Scientist: What surface does this minibinder cover on the 23S rRNA N-6-methyltransferase ErmCX from Nocardioides simplex?

The target sequence is MGAGDGALAAPLLATGATVIAVELHARRAALLRDRYGERGLRVVRCDLRELRLPARPFRVVANPPYAATTALVRLLLGSDRLVRADLVLQGGAARRLVERPPPARHVRRYRLEVVGPLPRSAFRVPPKVDSVRLRIERG

The starting binder is DDDDDDDDDERWERLFELLLREMARVAEEARERGEDPDDAMAEVLADFPPRDDAGIMVFEFED

Predicted complex (target, then binder):
Amino acid sequence: MGAGDGALAAPLLATGATVIAVELHARRAALLRDRYGERGLRVVRCDLRELRLPARPFRVVANPPYAATTALVRLLLGSDRLVRADLVLQGGAARRLVERPPPARHVRRYRLEVVGPLPRSAFRVPPKVDSVRLRIERG
Amino acid sequence: DDDDDDDDDERWERLFELLLREMARVAEEARERGEDPDDAMAEVLADFPPRDDAGIMVFEFED
Repeated sequence: MGAGDGALAAPLLATGATVIAVELHARRAALLRDRYGERGLRVVRCDLRELRLPARPFRVVANPPYAATTALVRLLLGSDRLVRADLVLQGGAARRLVERPPPARHVRRYRLEVVGPLPRSAFRVPPKVDSVRLRIERG
Repeated sequence: DDDDDDDDDERWERLFELLLREMARVAEEARERGEDPDDAMAEVLADFPPRDDAGIMVFEFED
């Protein structure tokens, strides 16, 4: 009788983090809730209005789906509580956001920049690595 | 007949679990070394680029 896989989301939650999967496909979202919901994973479809940003200062690290990227950035720039966001995005999308940030309530409080070295490749998967890190940081 | 979609879903789910495991590990290791856990987690996410229809967000609170 082997030990089951540990609840990896539970160790991340023990640090006080909130882990949210964004999954636009309804069937896949339901599957993730079934498999990981008791391990502390929250699953949100594409309606980011369900996502309530913390009332206390917060940081975020994310690789949002492409379709949710602009909405997420607008949501974050609408907060006066964000300390720093590190978003893994496709390079073209990140560059467009730096050049033309979406309008948002607190956009002037933040700086957006593409940061970090080239991502390390994962040798286990055929890579199509075209990602950069976009940092949004309180200025 | 309908195998390709199921394979893609299962591959994503395995990568998702690997992502969660690696993010927790690197964040803990960074804290132990006095390094920035957000940088470490972002590097893990960079090796697993976003899909058009799925992603993960980790929110951390400060006091």

Colleague: It covers exposed strands, nonpolar patches and clusters of arginines. Two binder helices lie against the target, and a binder strand pairs with target strands on both sides. All structures and outcomes here are computed predictions, not assay measurements. Each step modifies the current lead, initially the starting binder.

Scientist: What does E60L do in the binder's strand?

Colleague: It ranks better and becomes the current lead. The glutamate makes a backbone hydrogen bond with target R59; in a shifted pose, leucine instead rests against target I20, P54 and F58. Covering that nonpolar patch probably helps.

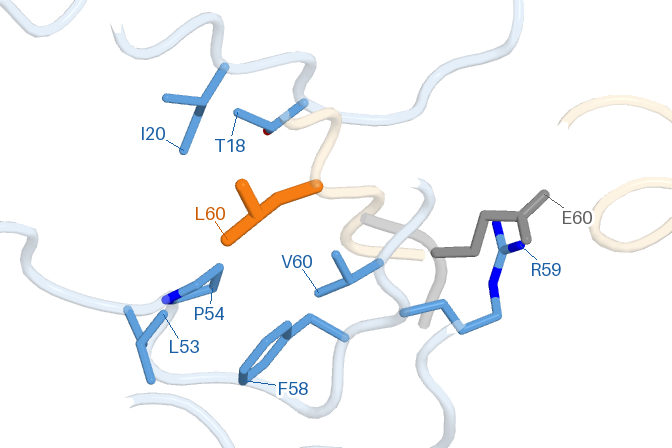
E60L near target I20, P54 and F58, with the old binder laid onto the new pose, the old side chain gray, the new orange and target residues blue. In every panel, a dashed line is a polar contact in that particular model; some don't hold up in repeat predictions, and the text doesn't count them.

Scientist: And W12F and E13N in the first helix, with E62Q in the tail?

Colleague: They rank about level with the current lead, which stays. Position 12 loses its packing against target R28 and L32, while N13 reaches L32 but gives up the salt bridge to target R35. Q62 bonds to the backbone of target P57, and binder D39 gains a bridge to target R84. Gains may offset losses.

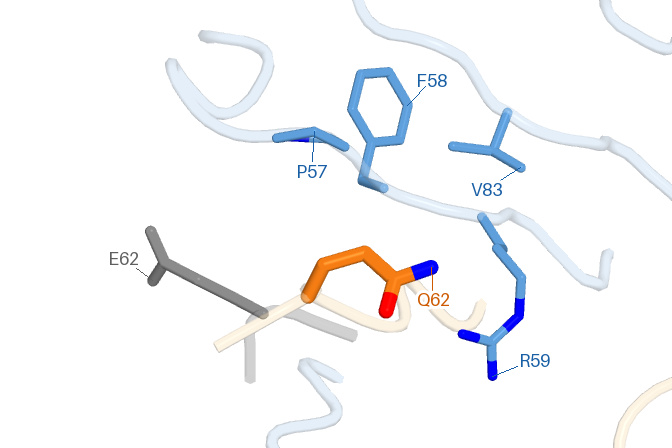
E62Q near target P57, R59 and V83, with the old binder laid onto the new pose.

Scientist: How about D36E, D38K and D39S, around the start of the second helix?

Colleague: This step scores far below the current lead, with no reliable placement of the binder. The aspartates form salt bridges with target R84, R59, R133 and R135. Removing one negative charge and reversing another plausibly suits those arginines poorly, though no substitution is isolated.

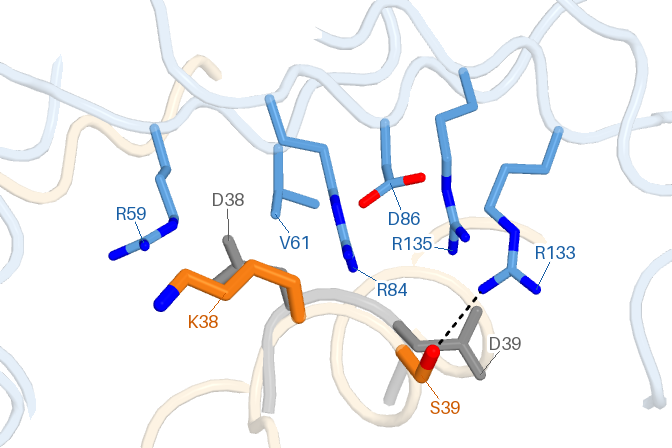
D38K and D39S near target R59, R84, R133 and R135.

Scientist: What happens with R21E in the first helix, plus A54V and L60E in the strand?

Colleague: They are predicted to impair binding greatly, and the pose becomes uncertain. Binder R21 and A54 have little target contact beforehand, whereas L60 covers the nonpolar patch. Restoring glutamate there may contribute, but the other two could also matter.

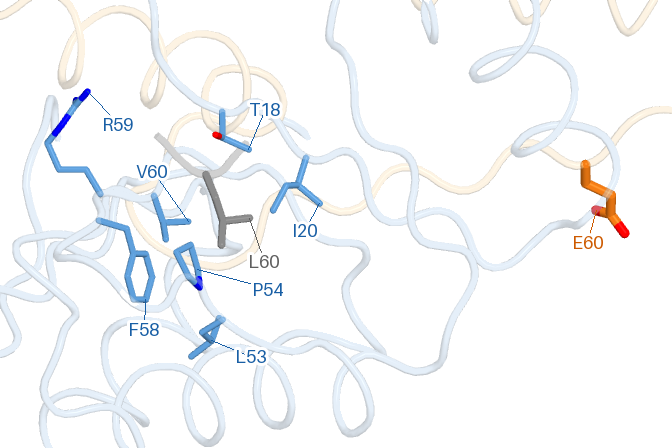
L60E near target I20, P54 and F58, with the variant laid onto the earlier pose.

Scientist: And D36V alone, in the loop between the helices?

Colleague: It ranks far worse, leaving no dependable pose. Valine cannot replace the aspartate's salt bridge to target R84. That pairing probably matters, although aspartate may also help shape the loop.

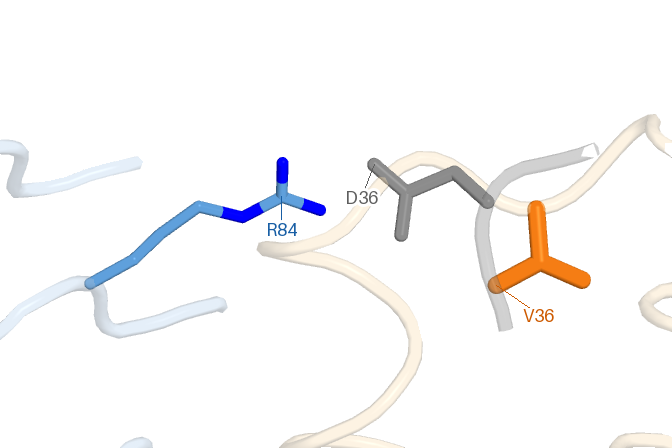
D36V near target R84, with the variant laid onto the earlier pose.

Scientist: What about F61P, at the strand's end?

Colleague: It is predicted to improve binding and is carried forward. Phenylalanine lies against target A17, V19, R59 and V61; proline touches target G16 and retains a hydrogen bond to R59 through its backbone. The pose shifts, bringing binder E17 against target Y36 and binder L20 against target V19. The benefit may come from this overall reseating.

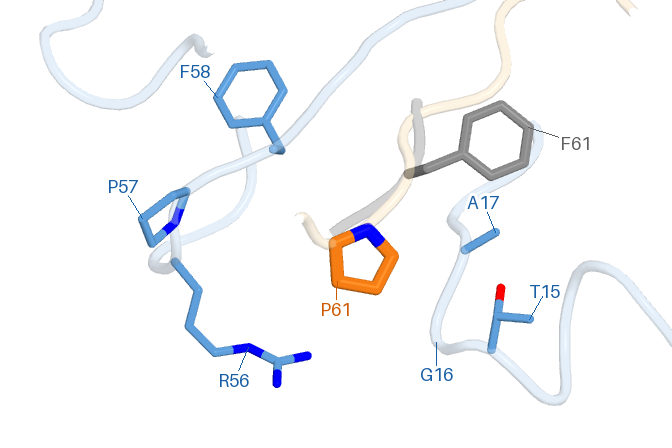
F61P near target G16, A17 and P57, with the old binder laid onto the new pose.

Scientist: How do E10D and A46S, one in each helix, fare with E62F?

Colleague: The ranking hardly moves, so they are not kept. D10 gains a salt bridge to target R35, while S46 loses alanine's contact with target L118. F62 keeps the packing against target P57, R59 and V83 but cannot pair charges with R59. These exchanges may cancel.

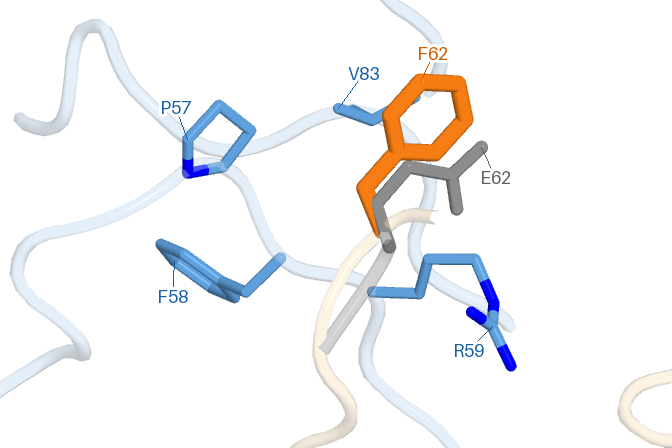
E62F near target P57, R59 and V83.

Scientist: What comes of L20I, D52P and F59I?

Colleague: Together they score above the current lead and replace it. In the first helix, I20 keeps target V19 and exchanges target A9 for L8. In the loop before the strand, D52 only grazes target Y66, whereas proline packs against it and makes a backbone hydrogen bond. In the strand, I59 retains target I20, P54 and F58 but loses L53 and V60. Proline may steady the loop, though the credit belongs to the combination.

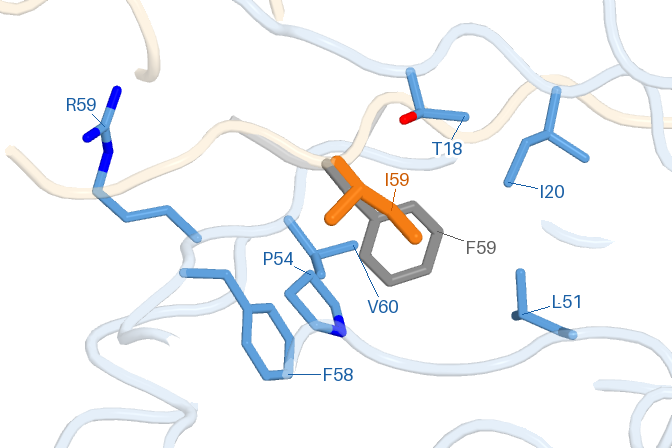
F59I near target I20, P54 and F58.

Scientist: And A42F, in the second helix?

Colleague: That is expected to be a much weaker binder. Alanine sits against target R133, and with phenylalanine no trustworthy pose emerges. There is probably too little room for a ring.

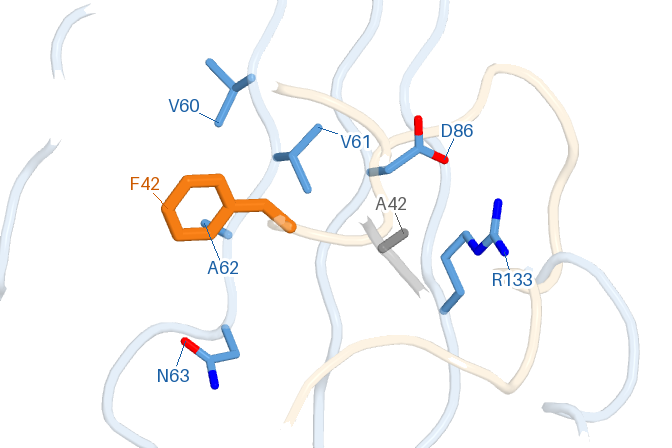
A42F near target V61, D86 and R133, with the variant laid onto the earlier pose.

Scientist: What does A54I do at the strand's beginning?

Colleague: It scores far below the current lead. Alanine lightly brushes target V22, E23, N63 and P65. Isoleucine packs against E23, but binder D38 and M41 lose their packing with target R59 and L12, respectively. Extra bulk here may disturb the fit elsewhere.

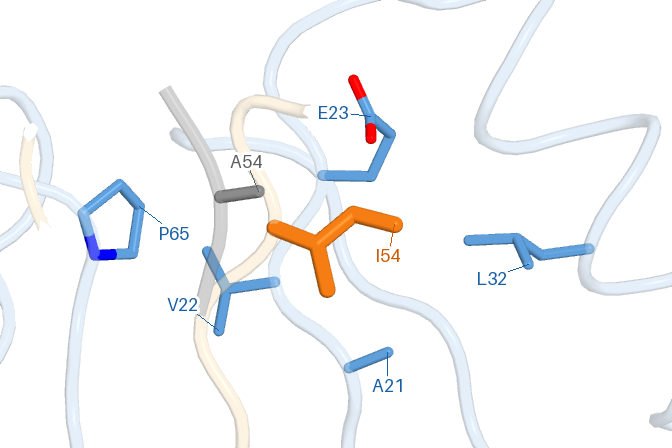
A54I near target V22, E23 and P65.

Scientist: How about P50Q, in the preceding loop?

Colleague: Predicted binding is essentially unchanged, and the current lead stays. Proline makes only glancing contact, while glutamine hydrogen-bonds to the backbone of target P64 and Q90 and lies against target Y66 and L89. The contacts don't explain the lack of gain.

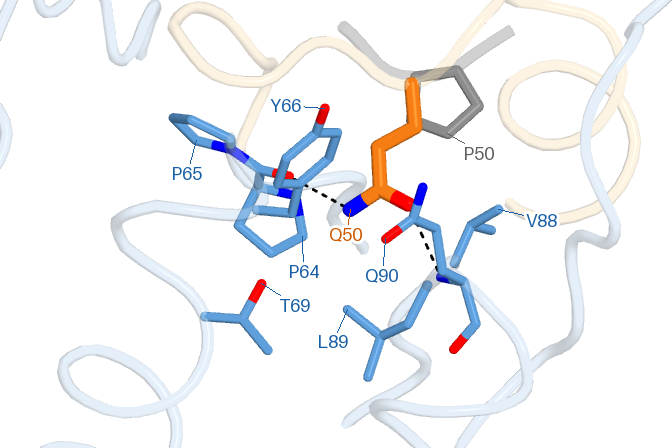
P50Q near target P64, Y66, L89 and Q90.

Scientist: And A42S and L45I in the second helix, with P61H?

Colleague: This step ranks far worse. Position 42 leaves target R133, position 45 leaves target V61, A62 and N63, and H61 merely skims the surface. The binder shifts, bringing its first helix to target R59. The second helix may no longer seat properly, but the cause cannot be assigned to one substitution.

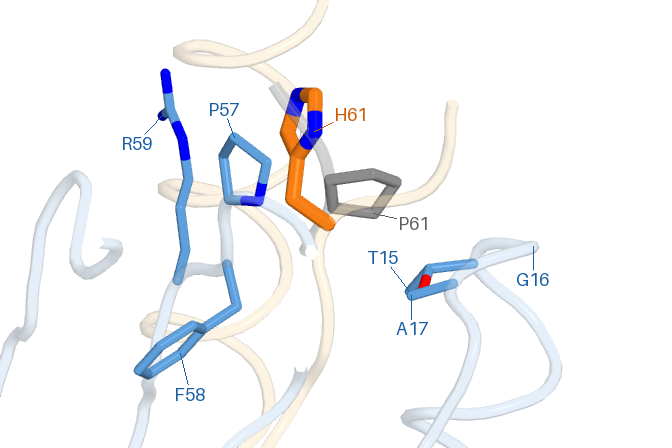
P61H near target G16, P57, F58 and R59.

Scientist: What about D39E in that same helix?

Colleague: It scores about the same and is not adopted. Glutamate preserves the salt bridges to target R133 and R135, suggesting that charge matters more than length here.

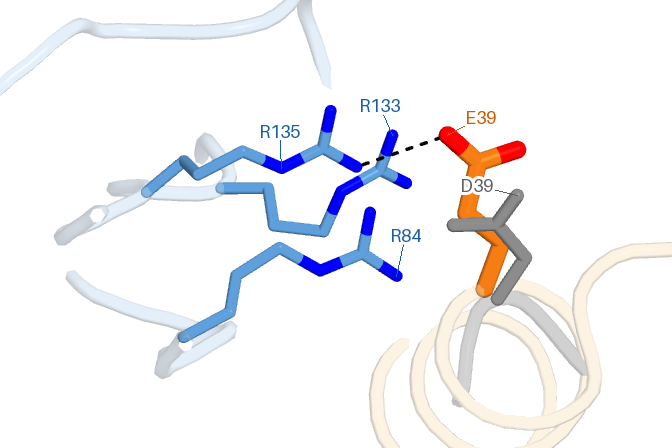
D39E near target R84, R133 and R135.

Scientist: What follows from E13G, D36E and D53S?

Colleague: They are predicted to impair binding severely, with no settled pose. E13G removes the acid paired with target R35, and glycine may loosen the helix. D53S removes a loop acid paired with target R28. D36E keeps its charge but lengthens the partner of target R84. Any of these could contribute.

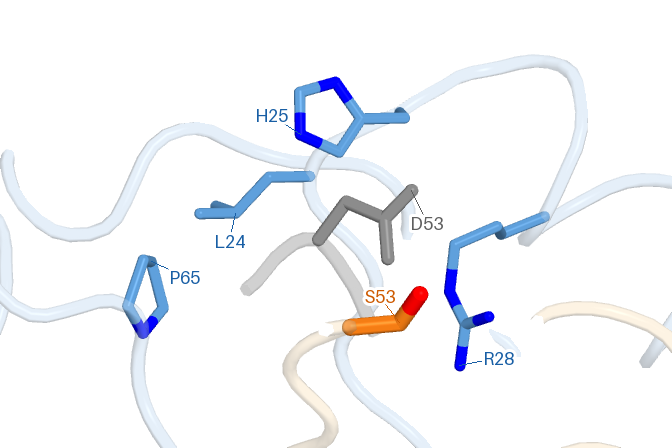
D53S near target L24, H25 and R28.

Scientist: How does G55Y fare in the strand?

Colleague: It ranks alongside the current lead without replacing it. Tyrosine keeps the backbone hydrogen bond with target V22 and adds packing against V22 and target A62 through P65. Binder P52 loses its packing against target Y66, which may offset that.

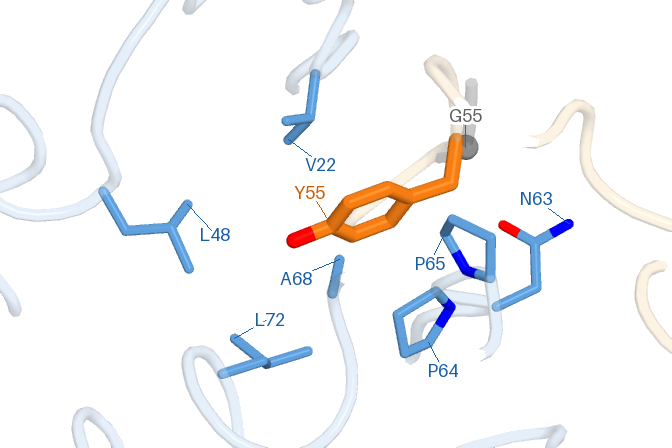
G55Y near target V22, N63, P64 and P65.

Scientist: And R31M, late in the first helix?

Colleague: A much weaker binder is expected. Arginine only grazes target P11 and T15; methionine meets target V125 in a shifted pose, where binder F16 and E17 lose target L32 and Y36, respectively. The arginine's slight contacts don't explain so large an effect.

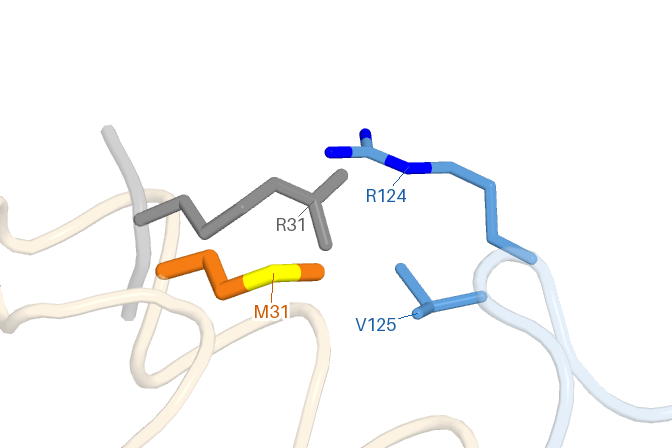
R31M near target R124 and V125, with the old binder laid onto the new pose.

Scientist: What does G55T do?

Colleague: It ranks far worse, and the binder cannot be placed reliably. Glycine pairs with the backbone of target V22, and since tyrosine is tolerated, size alone is an unlikely explanation. Threonine branches right beside the backbone, which may crowd the strand pairing.

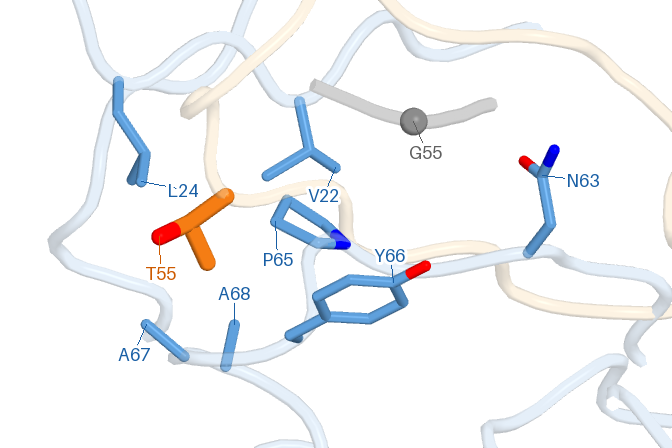
G55T near target V22, N63 and P65, with the variant laid onto the earlier pose.

Scientist: And A27E in the first helix, with L45V and A54K?

Colleague: They score far below the current lead. In a shifted pose, E27 loses alanine's faint contact with target L12, V45 loses leucine's packing against target V61, A62 and N63, and K54 only brushes target P64 and P65. Valine may fit poorly, but its effect is not separable from the others.

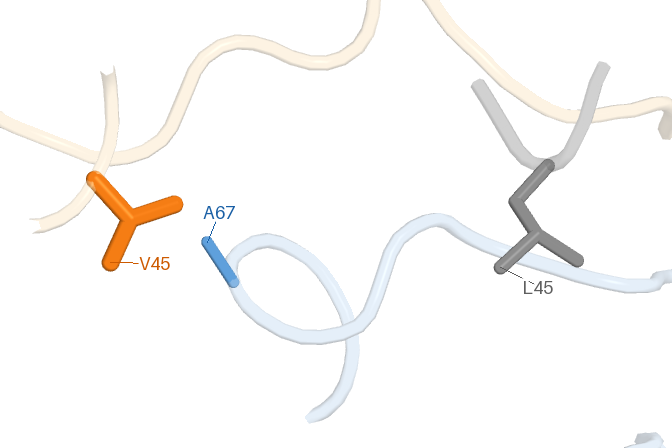
L45V near target A67, with the old binder laid onto the new pose.

Scientist: Which design is best overall?

Colleague: The one carrying E60L, F61P, L20I, D52P and F59I. It ranks far better than the start, and its interface is confidently predicted.

Its sequence is DDDDDDDDDERWERLFELLIREMARVAEEARERGEDPDDAMAEVLADFPPRPDAGIMVILPED

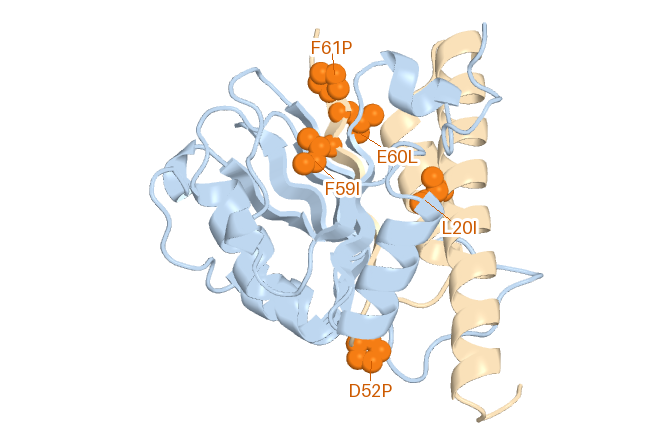
The whole final complex, with the target pale blue, the binder pale orange and side chains that differ from the start as orange spheres.

Scientist: So what does this target want from a binder?

Colleague: The predictions favor a strand, binder positions 55 to 60, whose backbone pairs with target T18, I20 and V22 on one side and R59, V61 and N63 on the other. Nonpolar binder M57 and I59 cover the patch around target I20. Leucine is preferred over glutamate at binder position 60, where it ultimately lies against target A17 and R59. Proline is favored at binder position 61, as is P52 in combination with I20 and I59.

The helices supply nonpolar packing, with binder F16 against target A21 and L32, and binder L45 against target V61 through N63. Acids meet the arginines: binder D36, D38 and D39 face target R59, R84, R133 and R135, while binder E13 and D53 pair with target R35 and R28.

On the binder, the predictions favor keeping D36 and R31, and avoiding bulk at 42 and 54 or threonine at 55. Removing several acids or replacing L45 also looks unfavorable, though that evidence comes only from combined substitutions.